# A minibinder against a Williamsia DUF3558 protein

The starting design is a 63-residue minibinder that lays its strands and adjoining loops against the DUF3558 domain-containing protein from Williamsia sp. Leaf354. All structures and binding outcomes here are computed, not measured.

Target sequence: MFVAVISASLAACSTGVPASGGDPTFTPTSQQQVQDTVVEMYRETLDKLPPGYAFDGSRYSSTGNTVDCDDNATNDHLSPVRYSSYRDMKVPDGIPVEGLVEKLGTIWKSLGWSVDERDGFPEPNRFATAPDGYSIHAIVGRPDGYPPALVAGSACFDGKLADKNIQVPAVLRSNE

Starting design: MIMKEYEFKTLKEAKEIIEKLDKKKINAIPFPSDGDYFDHIIVFDENKDFFFDNPEDLLKALD

In silico complex, binder last:
């Protein structure tokens, strides 16, 4: 948590001191706003893809995932939470899956987001940091031949805003 | 429901499991809990042959 980091992307998760209950740089107004922003990140990505692509969340939680940021959270009801949602990339028949993760990384750079690769994950992978404490990443599908799986989510926010009952669209399609 | 999530204590254990799942052609997604490497895996298996209460039993079944 003592991050003396030169990176402009320090707004997220890693830098607080023991005051883990507050992250002053990310202050959404509601759980709904957080979830809407994550959906919009998926839609912005899809807008850069040809017709016939989709990000399909149907096999994952219909609300996404809201979890405590602090593994040692107490029962103080103020512990910060973070949000994420998973989607599988669906591609038209005949489209090769090779190169899709790299293409997603290029799309995210074109949106003005900071993109990197992480050595601790299967390659290829691309991790994008968007403004205001949001992120999205893609990791190569496993086993070979599977399309990428994507995860988009937020930094930690005030746990009083948590609402685990807000639905997200099951499927998002390019040209929607 | 066709998926089961596993949490591992170490990256070494998680990497071993994902490699064995690949050899058996079982779809799996690694993901971070919080960091630069993964320690969770979601396993998808329509027949639930590889759904166990703990990762040790999964590892044994993959041998």
């Amino acid at each position: 948590m003592f991050v003396a980091v030169i990176s402009a992307s320090l707004a997220a998760c890693s830098t607080g001191v023991p005051a883990s209950g507050g992250d002053p740089t990310f202050t959404p107004t509601s759980q709904q706003q957080v979830q809407d922003t994550v959906v919009e990140m998926y839609r912005e990505t899809l807008d850069k893809l040809p017709p016939g692509y989709a990000f399909d969340g149907s096999r994952y939680s219909s609300t996404g995932n809201t979890v405590d940021c602090d593994d040692n959270a107490t029962n103080d009801h103020l512990s910060p939470v973070r949000y994420s949602s998973y989607r599988d990339m669906k591609v038209p028949d005949g489209i090769p899956v090779e190169g899709l993760v790299e293409k997603l990384g290029t799309i995210w750079k074109s949106l003005g987001w900071s993109v990197d690769e992480r050595d601790g994950f299967p390659e290829p992978n691309r991790f994008a940091t968007a403004p205001d404490g949001y992120s999205i990443h893609a990791i190569v599908g496993r086993p070979d031949g599977y399309p990428p799986a994507l995860v988009a989510g937020s930094a930690c926010f005030d746990g009083k805003l948590a609402d685990k009952n807000i639905q997200v669209p099951a499927v998002l399609r390019s040209n929607e | 429901m066709i998926m089961k999530e596993y949490e591992f204590k170490t990256l070494k254990e998680a990497k071993e499991i994902i490699e064995k799942l690949d050899k058996k052609k079982i779809n799996a997604i690694p993901f971070p809990s919080d960091g630069d490497y993964f320690d969770h895996i979601i396993v998808f298996d329509e027949n639930k042959d590889f759904f166990f209460d703990n990762p040790e039993d999964l590892l044994k079944a993959l041998d």

The binder's M3, I29 and F44 gather around target Y60, while its P30, P32 and F38 meet target F121 and P122. Binder D22 and D36 form salt bridges with target R142 and R118, respectively, and the backbone of binder A28 hydrogen-bonds to that of target R142.

Below, residues belong to the binder unless marked as the target's. Each trial is compared with the parent sequence, the best design up to that point.

## The third strand and target R59 and Y60

Trial 1. F44, on the third strand, rests against target R59 and Y60, while loop residue F51 has no steady contact. Do F44V and F51L make the binder stick better?

Result: No, predicted binding is worse, and the parent stays. The variant has no reliable placement on the target. Valine may be too short to replace a ring lying against arginine and tyrosine, though F51L could also contribute.

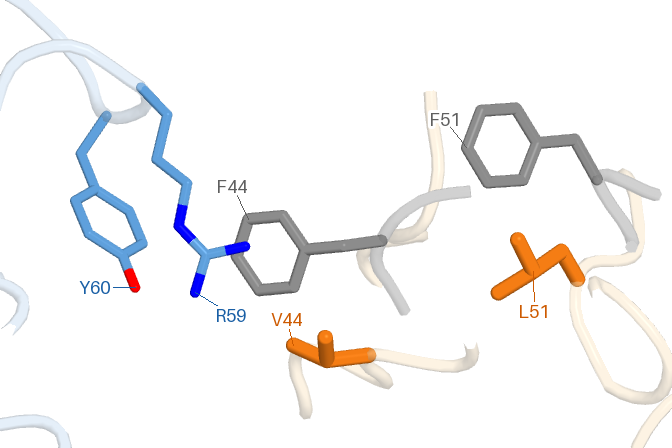
F44V and F51L with target R59 and Y60; close-ups show old side chains in gray, new ones in orange and target residues in blue. In every panel, a dashed line is a polar contact in that particular model; the text follows the consensus of the predictions, so the two can differ.

Trial 2. D36S replaces the loop aspartate paired with target R118, and F44R replaces the ring against target R59 and Y60. Which bin fits: stronger binder, weaker binder or no change?

Result: Much weaker, by prediction, so the parent stands. No dependable binding arrangement emerges. Serine cannot form the salt bridge, and arginine would bring positive charge near target R59; either could be costly.

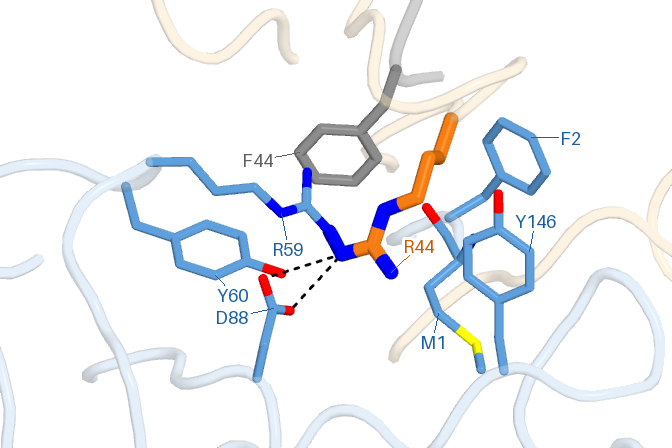
F44R with nearby target residues, including R59, Y60 and D88.

Trial 3. F31, on the second strand, only grazes target Y86 and F121, while F44 lies against target R59 and Y60. True or false: F31G with F44Y makes a weaker binder.

Result: True, it is predicted to be far weaker and is dropped. Its position on the target is uncertain. Glycine may loosen the strand, or tyrosine's added hydroxyl may fit poorly.

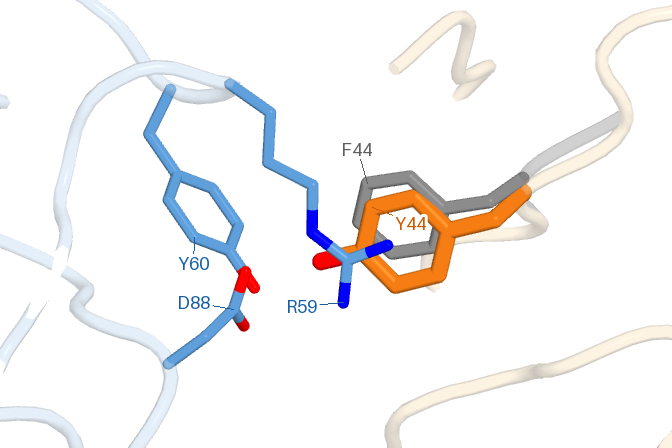
F44Y overlaid on the parent's pose, with target R59, Y60 and D88.

## The second strand and its flanking loops

Trial 4. Loop residue I26 brushes target R142 and P143. On the second strand, A28 bonds backbone to backbone with target R142, and I29 contacts target Y60 and A149. Should I26V, A28I and I29S together be considered a gain-of-binding variant?

Result: No, it loses a great deal of predicted binding and is set aside. The model finds no convincing fit. Small, polar serine probably cannot fill the hydrophobic position at 29, although its effect is not isolated.

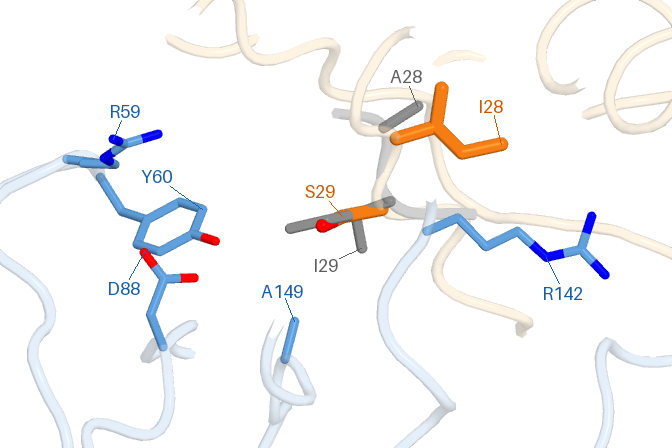
I29S and A28I with target residues including Y60, R142 and A149.

Trial 5. I26 lightly meets target R142 and P143, loop residue D34 has no lasting contact, and F44 covers target R59 and Y60. True or false: with I26V, D34V and F44I, the binder no longer binds as well as the parent sequence.

Result: True, it is expected to bind less well, and the parent stays. The placement is unresolved. Isoleucine is hydrophobic but lacks a flat face, so shape may matter at 44.

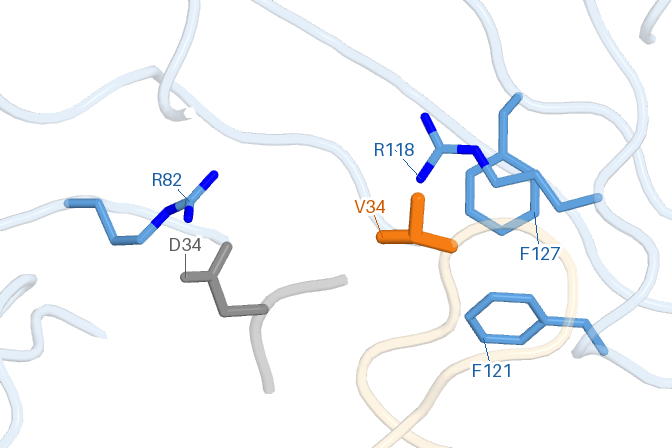
D34V overlaid on the parent's pose, with target R82, R118, F121 and F127.

Trial 6. D22, in the first helix, pairs with target R142 and touches target P143. Loop residue N27 hydrogen-bonds to target R59 and the R142 backbone and touches target Y146. P30, on the second strand, meets target P122. Do D22G, N27S and P30K improve binding?

Result: No, computed binding is far worse, and none is kept. There is no trustworthy complex to inspect. Glycine removes a charge pair and can weaken a helix, while lysine puts charge into a nonpolar contact; both are plausible causes.

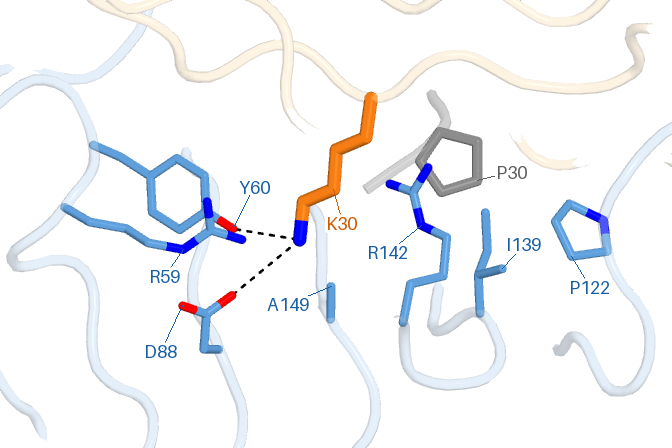
P30K with target residues including P122, I139 and R142.

Trial 7. N27 links target R59, R142 and Y146, and F44 lies on target R59 and Y60. Sort N27S with F44V: stronger, weaker or no change?

Result: A much weaker predicted binder, so the parent remains. No settled binding mode appears. Both substitutions shorten side chains that reach target R59, which may leave it poorly supported.

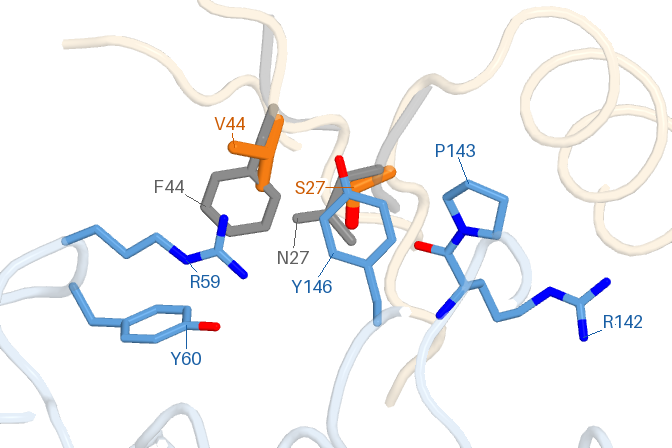
N27S and F44V overlaid on the parent's pose, with target residues including R59, Y60 and R142.

Trial 8. A28 holds target R142 through the backbone, and D34 has no steady partner. True or false: A28Y with D34K weakens the binder.

Result: False, it is predicted to be stronger and becomes the parent sequence. Y28 keeps the backbone bond, lies against target R142 and adds another hydrogen bond to it. F38 gains a backbone bond with target G120, while I18 loses touch with target R142. Aromatic rings suit arginine's flat charged group, and K34 shows no steady contact here, so tyrosine is the likelier contributor, though it is not tested alone.

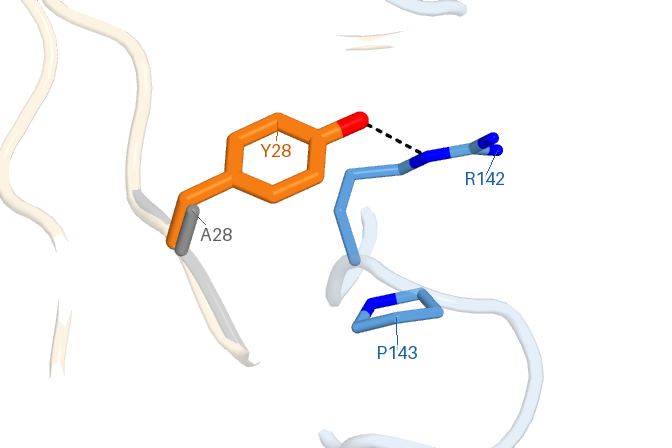
A28Y beside target R142 and P143.

Trial 9. M1, at the chain's start, has no steady contact, F31 skims target Y86 and F121, and loop residue Y37 touches target G120. Do M1S, F31E and Y37M make a gain-of-binding variant?

Result: Yes, it gains predicted binding, and all three carry forward. E31 rests against target Y86, M37 keeps the contact with target G120, and S1 remains unengaged. F38 loses its backbone bond to target G120. These shifts do not clearly explain the gain, but neither 31 nor 37 appears to need a ring.

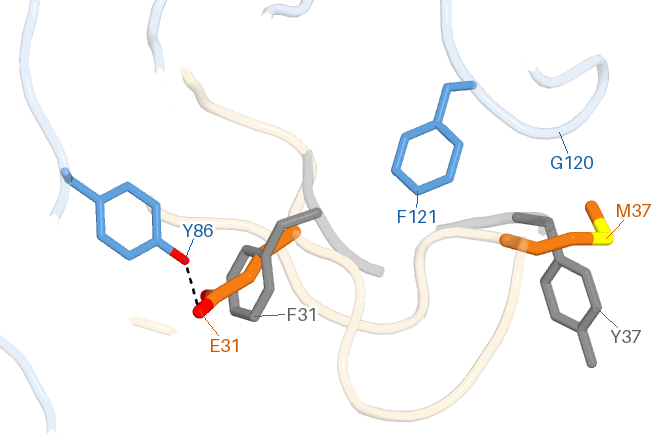
F31E and Y37M with target Y86, G120 and F121.

Trial 10. I26 just reaches target R142 and P143, and loop residue S33 has no regular partner. True or false: with I26V and S33T, the binder no longer binds as well as the parent sequence.

Result: False; it is predicted to bind about as well, and the parent is retained. Both positions stay peripheral, while F38 picks up contact with target G120. This tolerance suggests that I26V is not the main problem in trials 4 and 5.

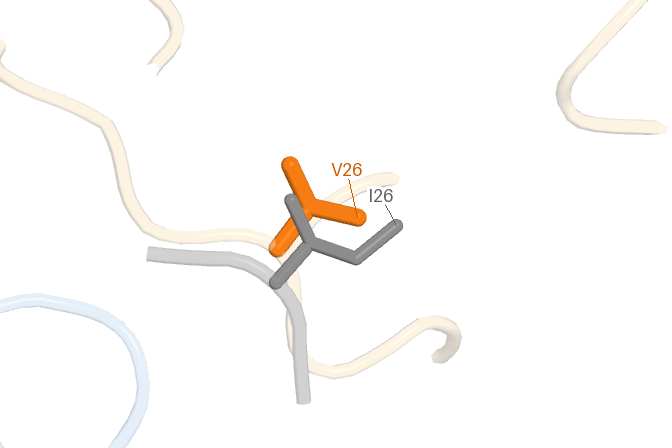
I26V, with no target residue close enough to be drawn.

## Around target R59, R142 and Y146

Trial 11. D22 forms a salt bridge with target R142, N27 links target R59, R142 and Y146, and F44 contacts target R59 and Y60. Do D22E, N27S and F44V make the binder stick better?

Result: No, modelled binding is far worse, and the parent stays. E22 keeps the bridge and touches target P143, but S27 retains only the target Y146 contact, and V44 only target R59. Y28 loses a hydrogen bond to target R142 and P30 leaves target I139. A new backbone bond from K25 to target Y146 apparently cannot offset these losses.

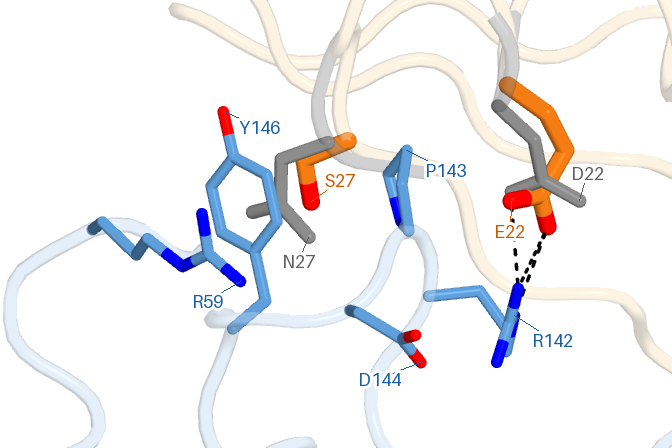
N27S and D22E with target residues including R59, R142 and Y146.

Trial 12. D22 pairs with target R142, I26 grazes target R142 and P143, and N27 bonds to target R59 and R142. Where do D22W, I26F and N27V together belong: stronger, weaker or no change?

Result: Far weaker in the prediction, and not carried forward. The binder has no well-defined position. Three hydrophobic side chains, two of them bulky, probably suit this arginine-rich patch poorly.

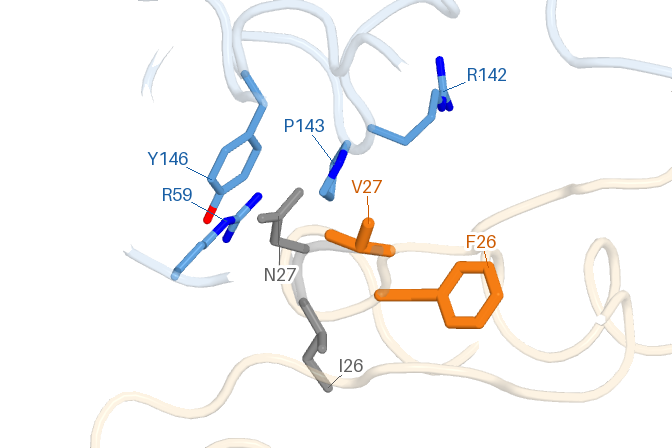
N27V and I26F overlaid on the parent's pose, with target R59, R142, P143 and Y146.

Trial 13. N27 hydrogen-bonds to target R59 and the R142 backbone, and F44 sits against target R59 and Y60. True or false: N27D with F44W gives a weaker binder.

Result: True, its expected binding is far weaker, so the parent holds. No reliable complex is obtained. Aspartate lacks asparagine's side-chain hydrogen-bond donor, and tryptophan may be too large for position 44.

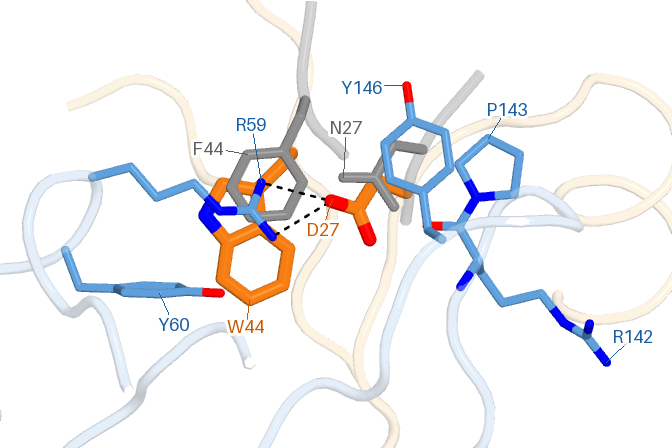
N27D and F44W with target residues including R59, Y60 and R142.

Trial 14. Loop residue K25 brushes target P143 and Y146, and N27 links target R59, R142 and Y146. In the current parent, K34 forms a salt bridge with target D71. Is K25N with N27S and K34D a gain-of-binding variant?

Result: No, it loses predicted binding and is discarded. N25 meets target P143, S27 keeps only the bond to the target R142 backbone, and D34 has no steady contact. Y28 loses both hydrogen bonds to target R142, and E7 comes near the like-charged target D71. Although I18 gains target P122 and P32 gains target F127, the poorer charge matching and lost bonds probably dominate.

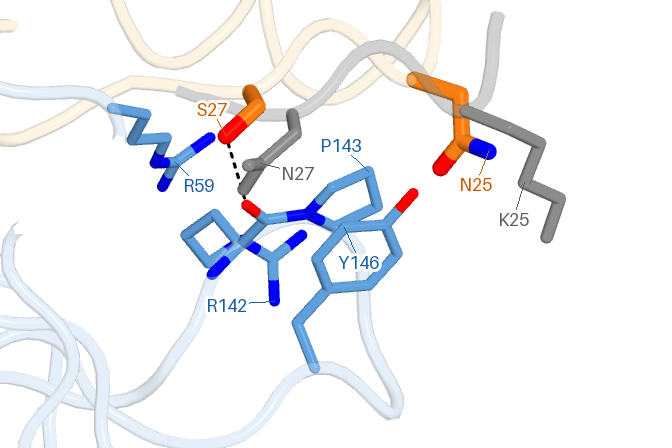
N27S and K25N with target R59, R142, P143 and Y146.

Trial 15. N27 again contacts target R59, R142 and Y146, and loop residue F38 leans on target F121. True or false: with N27S and F38I, the binder no longer binds as well as the parent sequence.

Result: False; it is predicted to bind better and becomes the parent. S27 keeps only the bond to the target R142 backbone, and I38 still meets target F121. K15, K25 and I29 gain contacts with target G120, P143 and Y86, respectively, while Y28 loses its backbone bond. A small reseating may explain the gain. Serine is evidently acceptable at 27 in this setting, so earlier losses may owe more to its companion substitutions.

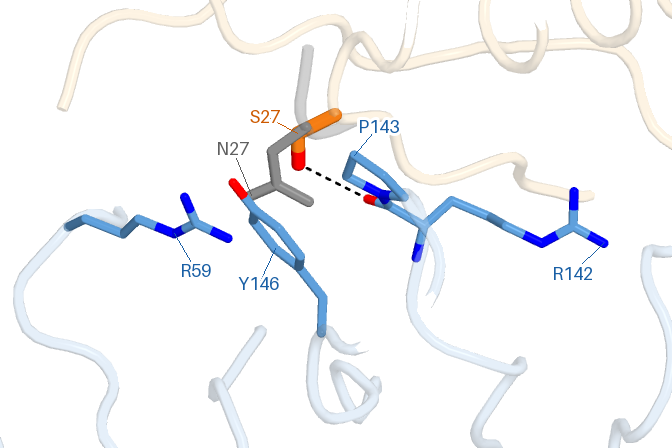
N27S with target R59, R142, P143 and Y146.

## The target loops around R118 and P143

Trial 16. D36 holds target R118 by a salt bridge and a backbone hydrogen bond, M37 skims target D119, G120 and F121, and F44 covers target R59 and Y60. Do D36K, M37E and F44V improve binding?

Result: No, predicted binding is far worse, and the parent stays. K36 still touches target R118 and keeps the backbone bond, but the salt bridge is gone. E37 only grazes target F121, V44 hardly reaches target R59, and I29 loses target A149. Reversed charge and thinner packing are both likely costs.

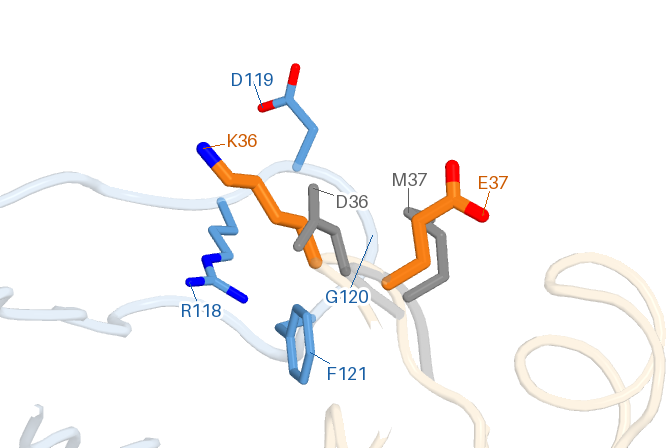
D36K and M37E with target R118, D119, G120 and F121.

Trial 17. K25 rests on target P143, and S27 bonds to the target R142 backbone. Sort K25M with S27W: stronger, weaker or no change?

Result: Much weaker as modelled, and rejected. The binding arrangement is uncertain. Tryptophan may crowd a site that accommodates small polar residues, though K25M cannot be excluded.

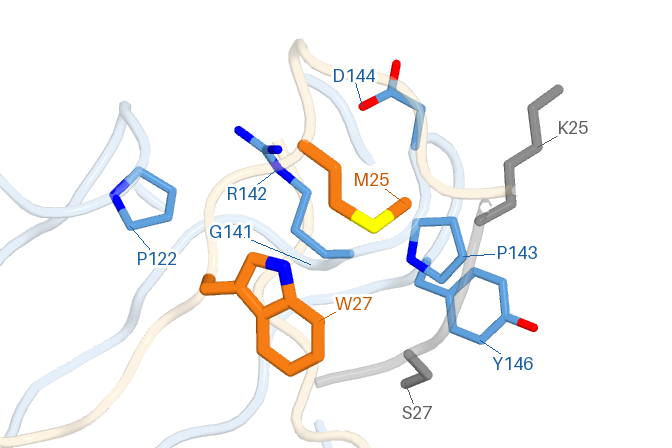
S27W and K25M overlaid on the parent's pose, with target residues including R142, P143 and Y146.

Trial 18. Y28 lies against target R142, and E31 now only lightly touches target Y86 and F121. True or false: Y28Q with E31D weakens the binder.

Result: True, it is predicted to be far weaker, and the parent is kept. No credible placement emerges. Glutamine removes the ring beside the arginine, and aspartate is less suited to strands than glutamate; either may contribute.

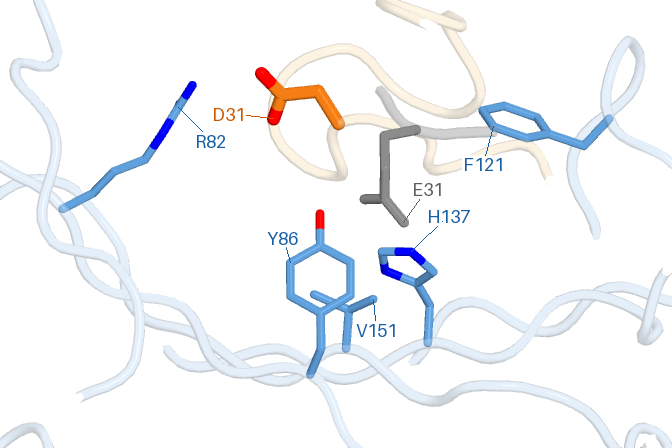
E31D overlaid on the parent's pose, with target residues including R82, Y86 and F121.

## What this target wants from a binder

The best design comes from trial 15 and carries M1S, N27S, A28Y, F31E, D34K, Y37M and F38I. Its predicted binding is far better than the starting design's, and its interface is modelled with confidence.

Final design: SIMKEYEFKTLKEAKEIIEKLDKKKISYIPEPSKGDMIDHIIVFDENKDFFFDNPEDLLKALD

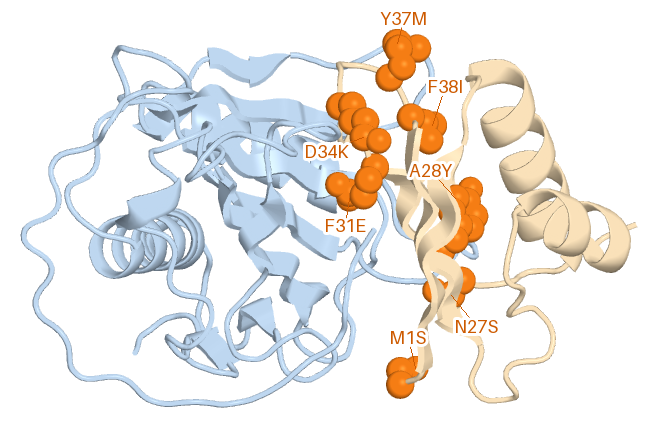
The whole final complex, with the target in pale blue, the binder in pale orange and side chains that differ from the start as orange spheres.

The predictions favor a hydrophobic center: M3, I29 and F44 around target Y60, I29 and I42 against target Y86, and P30, P32 and I38 around target F121. Phenylalanine looks best at 44, since every variant replacing it fares worse, although each also carries other substitutions.

Around that center, they favor complementary charges, with D22 facing target R142, D36 facing target R118 and K34 facing target D71. Target R142 also appears to suit a tyrosine at 28 and a small polar residue at 27 that can bond to its backbone.

The predictions argue against bulky hydrophobic residues at 27, polar replacements at 29 or 30, removing the ring at 28 or 44, and breaking the salt bridges. Because substitutions are always tested in groups, each of these preferences remains an inference.